# Designing a minibinder for a DUF6511 protein

The target is a DUF6511 domain-containing protein from Gammaproteobacteria.

Target sequence: MNSVSPAHPCSRDISASRHVTDLEQKAAESVLAPLADYVMAVGMEKDLGSYSKDEIIGLVDTVLESYHCTLQELYKDEVPF

Starting binder: SSSSRSAAEWLRFLQGIAEIIIRVFADNPDEFLNDDGEIDYDALEDHLLDALLEHGPGNEESARRFTRAIVEWFRDR

The predicted pose of the binder on its target:
């Protein structure tokens, strides 16, 4: 092995990283609507300190479920036939 | 303009909270891990608190309670 390993700052690694970031950004933006629905159901006027543990868990589940579902949909479009 | 929380203020809050939750739960980026590869709960707490103080609908005490509940939930998982 040479001291200079095949550096992976190639266009492929950079391209993959940038492309994934775009999809992650889209997925993160898509979460805002379901999250807003959740917060409106709890009450936009409700103080954050008044959220119960169950309400906080529901908030986290809403974010993660929406994010993963949207990300999987976006990756499915990125791998056509 | 209003004295009530606007949709724009809530949207910025939701964006900040969602971003942190995604980083820790879905991606688990290095900036929340210490040298041993464990979650740095102090860093996580600081980021959540900053987001809640900057964009959240509550005061500092409410932001601290909310942040602590999330961090403890992370620790229990």
């Amino acid at each position: 092995m040479n001291s200079v390993s095949p550096a992976h700052p190639c266009s492929r690694d950079i391209s993959a990283s940038r492309h994934v970031t775009d999809l992650e950004q889209k997925a993160a933006e898509s979460v805002l609507a379901p999250l807003a629905d959740y917060v409106m159901a709890v009450g936009m006027e409700k103080d954050l300190g008044s959220y119960s543990k169950d309400e906080i868990i529901g908030l986290v589940d809403t974010v993660l479920e929406s994010y993963h579902c949207t990300l999987q949909e976006l990756y499915k479009d990125e791998v056509p036939f | 303009s209003s004295s009530s929380r606007s949709a724009a203020e809530w949207l910025r809050f939701l964006q900040g909270i969602a971003e942190i939750i995604i980083r820790v739960f879905a991606d688990n980026p290095d900036e929340f891990l210490n040298d041993d590869g464990e979650i740095d709960y102090d860093a996580l707490e600081d980021h959540l608190l900053d987001a809640l103080l900057e964009h959240g609908p509550g005061n500092e005490e409410s932001a601290r309670r909310f942040t602590r509940a999330i961090v403890e939930w992370f620790r229990d998982r």

All structures and outcomes here are computed predictions, and none has been checked by experiment.

## 1. Positions 58 and 66

What happens when the binder takes the edits Gly58 to Leu and Phe66 to Val? The candidate scores below the starting design, which remains the parent sequence. Phe66 lies against the target's Leu48, Ile56 and Leu59, a patch that valine may be too small to cover. The candidate cannot be placed reliably, so its contacts are unknown.

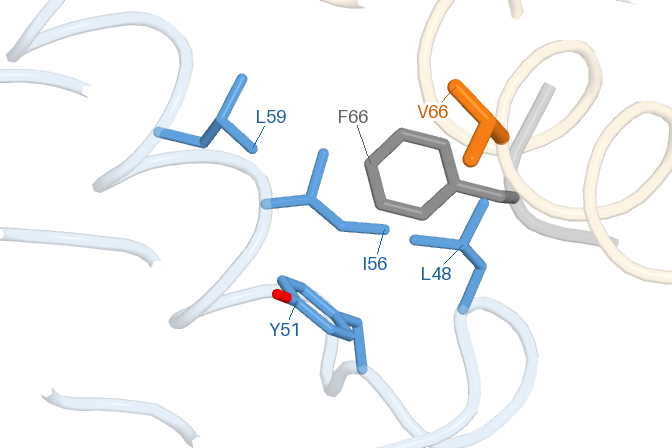
Phe66 to Val, overlaid on the earlier pose near target Leu48, Tyr51, Ile56 and Leu59, with the old side chain gray, the new orange and target residues blue. Here and below, any dashes link polar atoms that lie close in one sampled model; the description keeps to bonds found in a majority of the models.

## 2. Positions 21 and 65

How do Ile21 to Met and Arg65 to Glu fare? They are predicted to be deleterious. In the parent sequence, Ile21 meets target Val60, Val63 and Leu64, while Arg65 touches target Gly49. A more flexible side chain or a reversed charge could unsettle these contacts, but the new pose is too uncertain to tell.

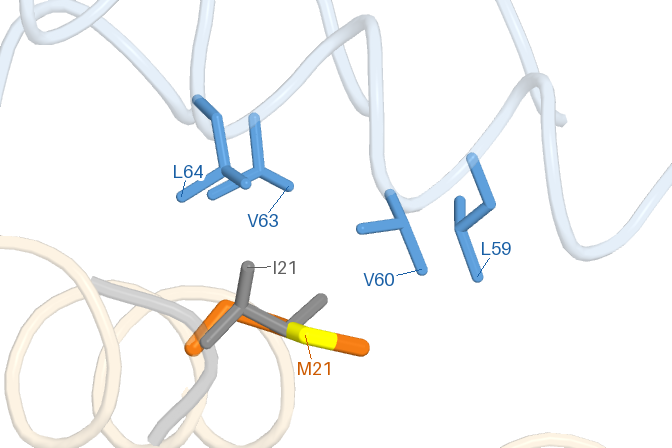
Ile21 to Met beside target Leu59, Val60, Val63 and Leu64.

## 3. Positions 14, 25 and 69

What follows from Leu14 to Phe, Phe25 to Gly and Ala69 to Leu? The modelled interface improves greatly, and this candidate becomes the parent sequence. In the first helix, Phe14 offers a broader surface to the same target residues, Leu35, Ala36 and Val39. In the third, Leu69 brings more bulk to target Ile56.

Gly25 gives up most of phenylalanine's contact with target Val60 and Leu64, but binder Trp73 now reaches Leu64. The helices may fit more snugly, though no single edit can be credited.

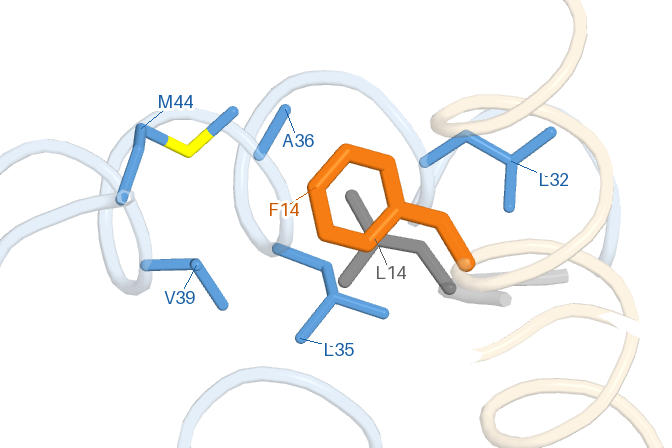
Leu14 to Phe among target Leu32, Leu35, Ala36, Val39 and Met44.

## 4. Positions 10, 13 and 52

Do Trp10 to Leu, Phe13 to Tyr and Leu52 to Met help? The candidate scores far below the parent sequence. Leu10 still touches target Met44, and Tyr13 and Met52 both meet target Leu48. However, binder Phe14, Ile17 and Ile70 each lose a hydrophobic contact, suggesting that the disturbance spreads beyond the edited sites.

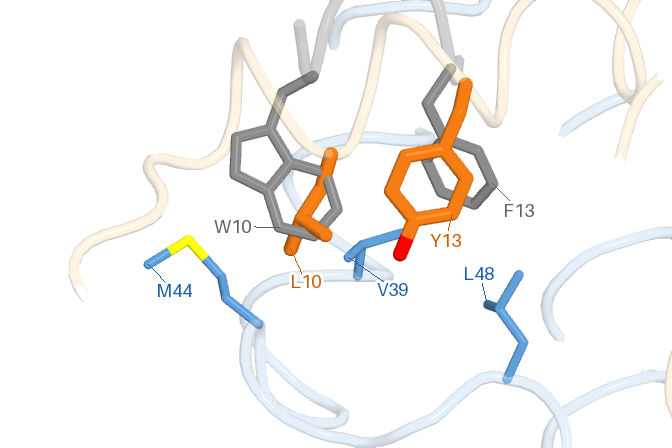
Trp10 to Leu and Phe13 to Tyr near target Val39, Met44 and Leu48.

## 5. Positions 14, 66 and 69

What about Phe14 to Leu, Phe66 to Ile and Leu69 to Phe? The modelled interface deteriorates sharply. Leu14 keeps its target partners with a smaller side chain, and Ile66 loses target Tyr51 and Leu59. Phe69 adds contact with target Lys53, which apparently cannot make up for two missing rings.

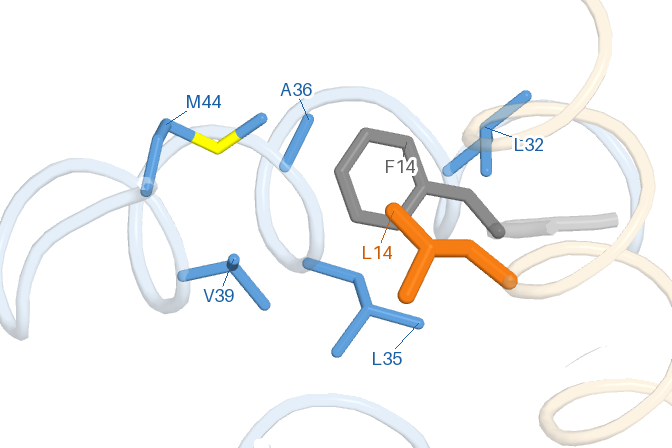
Phe14 to Leu beside target Leu35, Ala36 and Val39.

## 6. Positions 46 and 73

Where do Asp46 to Arg and Trp73 to Val lead? They are predicted to be beneficial, and both enter the parent sequence. Position 46 has no lasting target contact either way. Val73 keeps target Ile57 and Val60 and trades Leu64 for Ile56. Binder Leu69 now reaches target Lys53, and binder Glu72 forms a salt bridge with that lysine. The smaller valine may let the third helix settle closer.

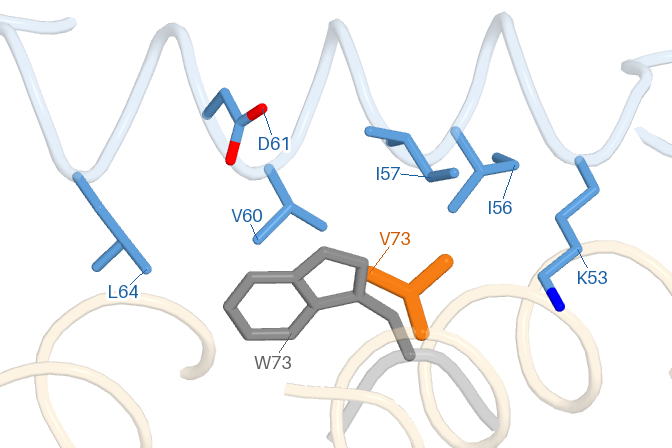
Trp73 to Val near target Lys53, Ile56, Ile57, Val60 and Leu64.

## 7. Positions 15, 52 and 67

What is the effect of Gln15 to Lys, Leu52 to Val and Thr67 to Ser? The candidate scores above the parent sequence and replaces it. Lys15 rests on target Leu32 as glutamine did, Val52 still only grazes target Leu48, and position 67 remains without a stable target partner. These contacts do not explain the gain.

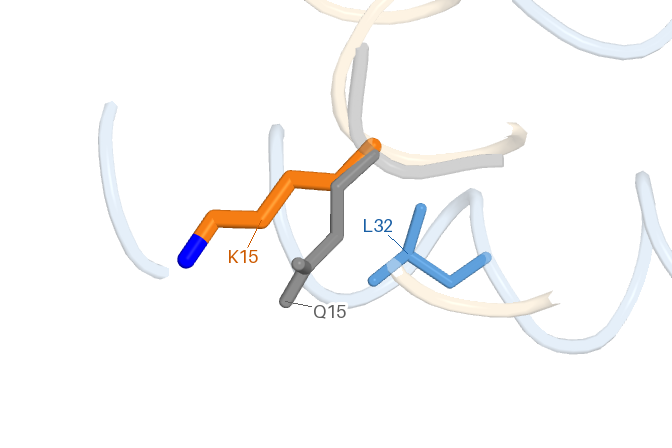
Gln15 to Lys beside target Leu32.

## 8. Positions 10 and 58

How does the binder respond to Trp10 to Val and Gly58 to Glu? The modelled interface deteriorates. Val10 retains target Met44. In the loop, where glycine made no lasting contact, Glu58 hydrogen-bonds to the backbone of target Leu48 but sits near the negative charge of target Asp47. Binder Phe14, Ile17 and Ile22 also each lose a contact, so both repulsion and altered packing may contribute.

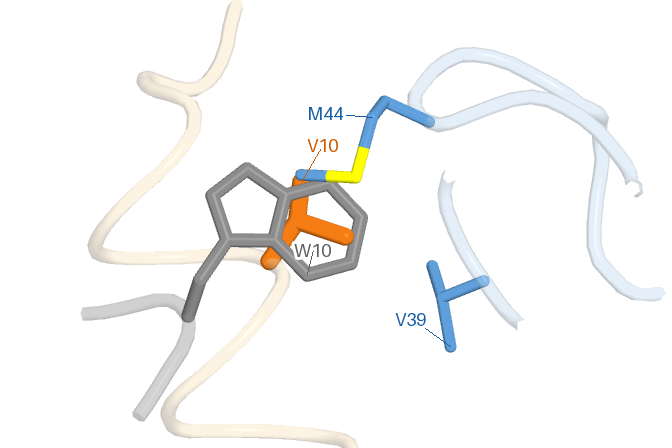
Trp10 to Val near target Val39 and Met44.

## 9. Positions 7, 27 and 58

Are Ala7 to Pro, Asp27 to Gly and Gly58 to Glu an advance? They are predicted to be strongly deleterious. Positions 7 and 27 have no stable target contacts before or after, while Glu58 again approaches target Asp47. Binder Phe14 loses target Ala36, and binder Ile17 loses target Leu35. Adding proline and moving a glycine may alter the backbone that positions these side chains.

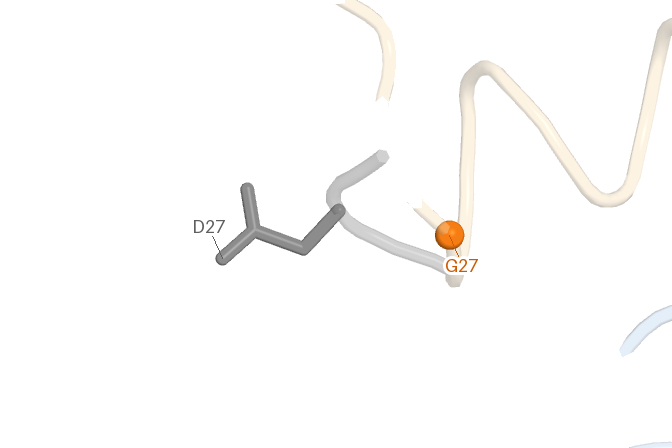
Asp27 to Gly, with the old binder overlaid on the new pose and no target residue near enough to draw.

## 10. Positions 10, 58 and 61

What if Trp10 to Val and Gly58 to Glu come with Glu61 to Asp? This candidate scores below the parent sequence. Val10 keeps target Met44, while binder Phe14, Ile17 and Phe66 each lose a contact. Neither Glu58 nor Asp61 of the binder engages the target consistently, so nearness to target Asp47 is probably not the whole story.

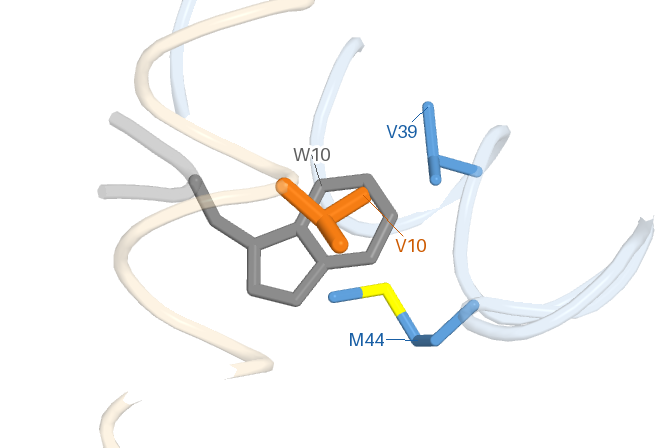
Trp10 to Val alongside target Val39 and Met44.

## 11. Positions 17, 19 and 58

How do Ile17 to Val, Glu19 to Asp and Gly58 to Glu compare? The combination is predicted to be deleterious. Valine, one carbon shorter than isoleucine, no longer reaches target Leu35. Asp19 merely brushes target Ala28, and Glu58 lies near target Asp47, so little seems to offset the lost packing.

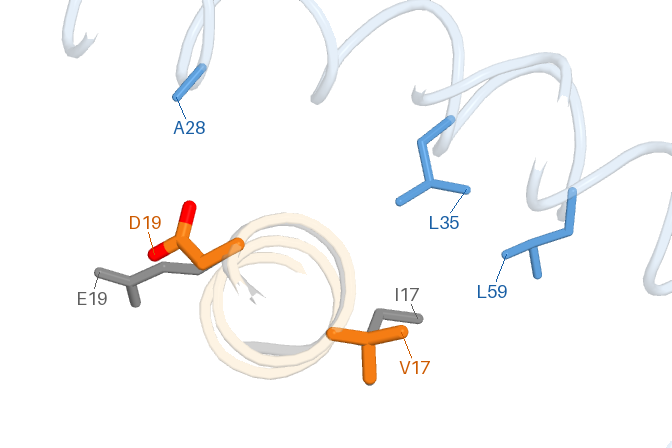
Ile17 to Val and Glu19 to Asp near target Ala28, Leu35 and Leu59.

## 12. Positions 10, 14 and 26

What comes of Trp10 to Val, Phe14 to Ile and Ala26 to Ser? The modelled interface deteriorates markedly. All three keep their target partners, including Tyr67 for position 26, but binder Leu69 and Glu72 both let go of target Lys53. Smaller side chains at 10 and 14 may touch the same residues while filling the space less well.

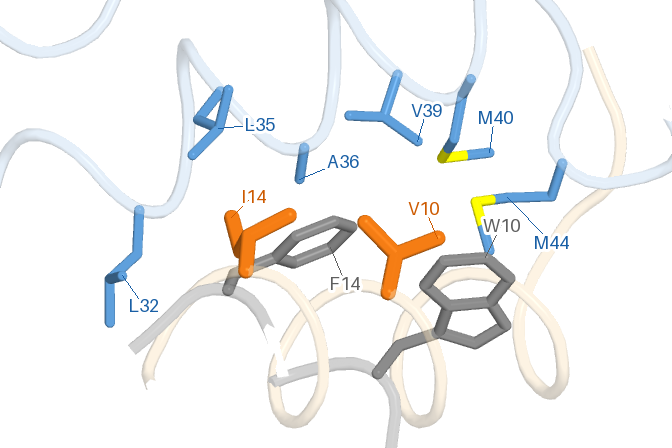
Phe14 to Ile and Trp10 to Val near target Leu35, Ala36, Val39 and Met44.

## 13. Positions 26, 69 and 70

What do Ala26 to Gly, Leu69 to Asp and Ile70 to Val bring? The candidate falls below the parent sequence. Gly26 loses target Tyr67, and Val70 keeps target Ile56. Asp69 also keeps Ile56 but drops leucine's contacts with target Ser52 and Lys53. A carboxylate probably suits this hydrophobic neighbor poorly, even with a lysine nearby.

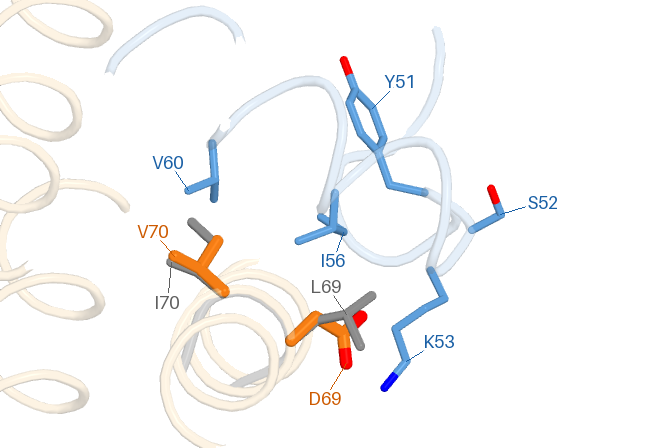
Leu69 to Asp and Ile70 to Val near target Ser52, Lys53, Ile56 and Val60.

## 14. Positions 21, 66 and 72

How does the design fare with Ile21 to Thr, Phe66 to Leu and Glu72 to Asp? It scores far below the parent sequence. Thr21 loses target Val60, Leu66 loses target Tyr51 and Leu59, and Asp72 hardly reaches target Lys53. Every replacement is smaller, and the resulting gaps plausibly add up.

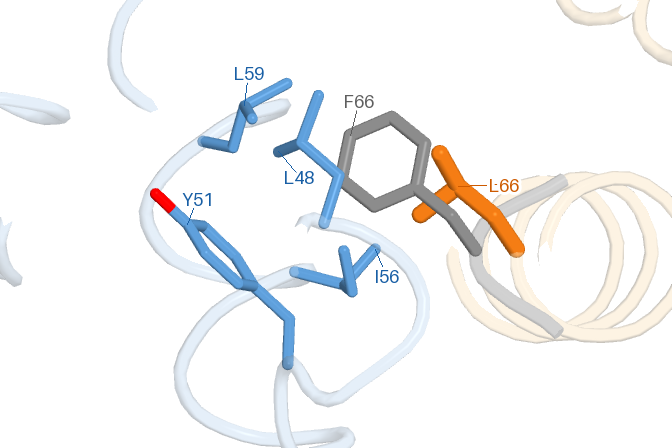
Phe66 to Leu among target Leu48, Tyr51, Ile56 and Leu59.

## 15. Positions 9 and 58

Do Glu9 to Asp and Gly58 to Glu make a difference? The pair is predicted to be deleterious. Neither position holds a target contact before or after, though binder Phe74 loses target Val60. With so mild an edit at 9, suspicion falls on the loop, which may need glycine's backbone freedom.

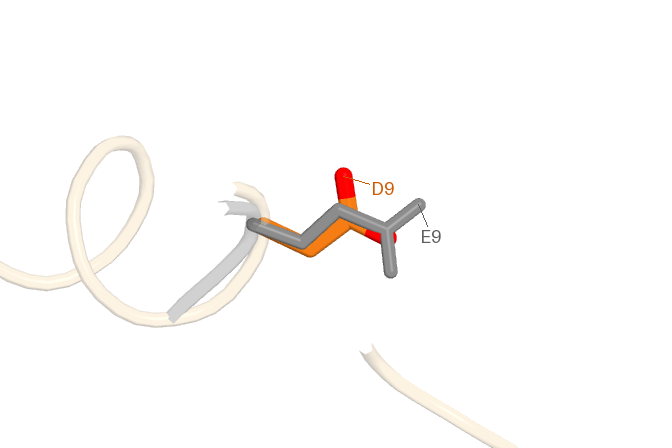
Glu9 to Asp, with no target residue close enough to show.

## 16. Positions 27 and 58

What happens with just Asp27 to Gly and Gly58 to Glu? The modelled interface deteriorates severely. The contact changes match candidate 9, so its proline is not needed for a large loss. Other Glu58 candidates fall less far, hinting that Asp27 supports the binder's shape without touching the target.

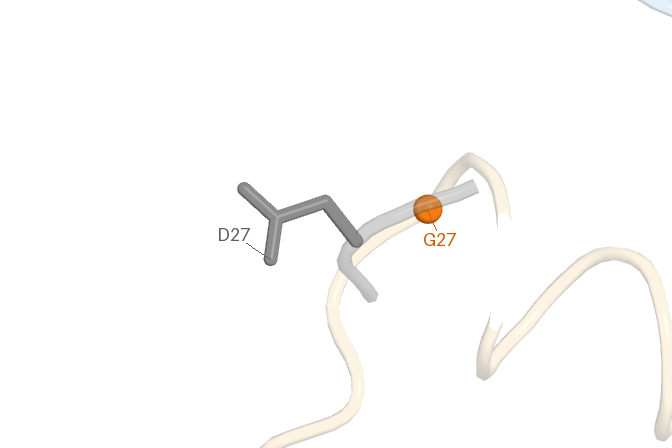
Asp27 to Gly, with no target residue within drawing range.

## 17. Positions 13, 17 and 66

What results from Phe13 to Tyr, Ile17 to Thr and Phe66 to Ile? The edits are predicted to be highly deleterious. Tyr13 stays on target Leu48, but the smaller, polar Thr17 loses target Leu35. Ile66 gains target Gly49 while losing Tyr51 and Leu59, again suggesting that a ring spans this patch better.

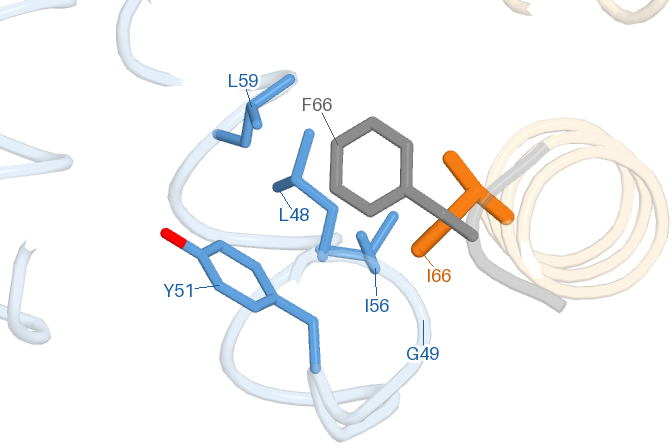
Phe66 to Ile beside target Leu48, Gly49, Tyr51, Ile56 and Leu59.

## What the predictions favor

Candidate 7, which also carries the edits of candidates 3 and 6, is the best overall. It scores far above the start, and its interface is modelled with confidence.

Final binder: SSSSRSAAEWLRFFKGIAEIIIRVGADNPDEFLNDDGEIDYDALERHLLDAVLEHGPGNEESARRFSRLIVEVFRDR

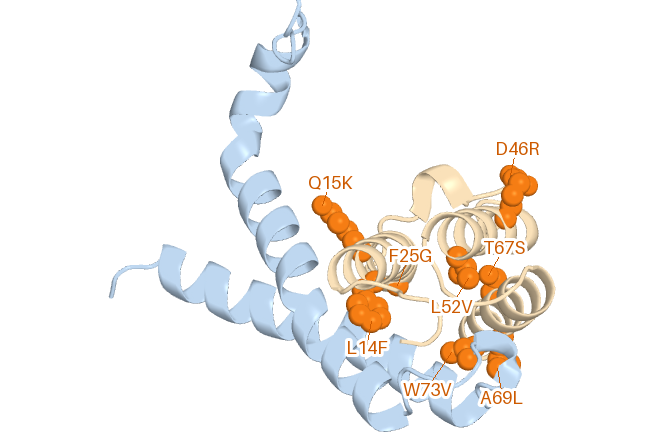
The final complex, with the target pale blue, the binder pale orange and side chains that differ from the start as orange spheres.

The predictions favor two binder helices covering the target's hydrophobic surface, although edits made in groups leave individual preferences tentative. The first helix does best with Phe14 over target Leu35, Ala36 and Val39, Ile17 on target Leu35, and Ile21 and Ile22 around target Val63. Its Trp10 and Phe13 cover target Met44 and Leu48.

The third helix does best with aromatic Phe66 across target Leu48, Tyr51, Ile56 and Leu59, and aliphatic Leu69, Ile70 and Val73 around target Ile56. At the edge, binder Asp76 and Arg77 form salt bridges with target Lys53 and Asp61.

The predictions argue against shrinking the binder's rings at 10, 14 and 66, putting polar side chains at 17, 21 or 69, and replacing its loop residues Asp27 and Gly58. Bulk is not needed everywhere, since the best design has just glycine at 25 and valine at 73.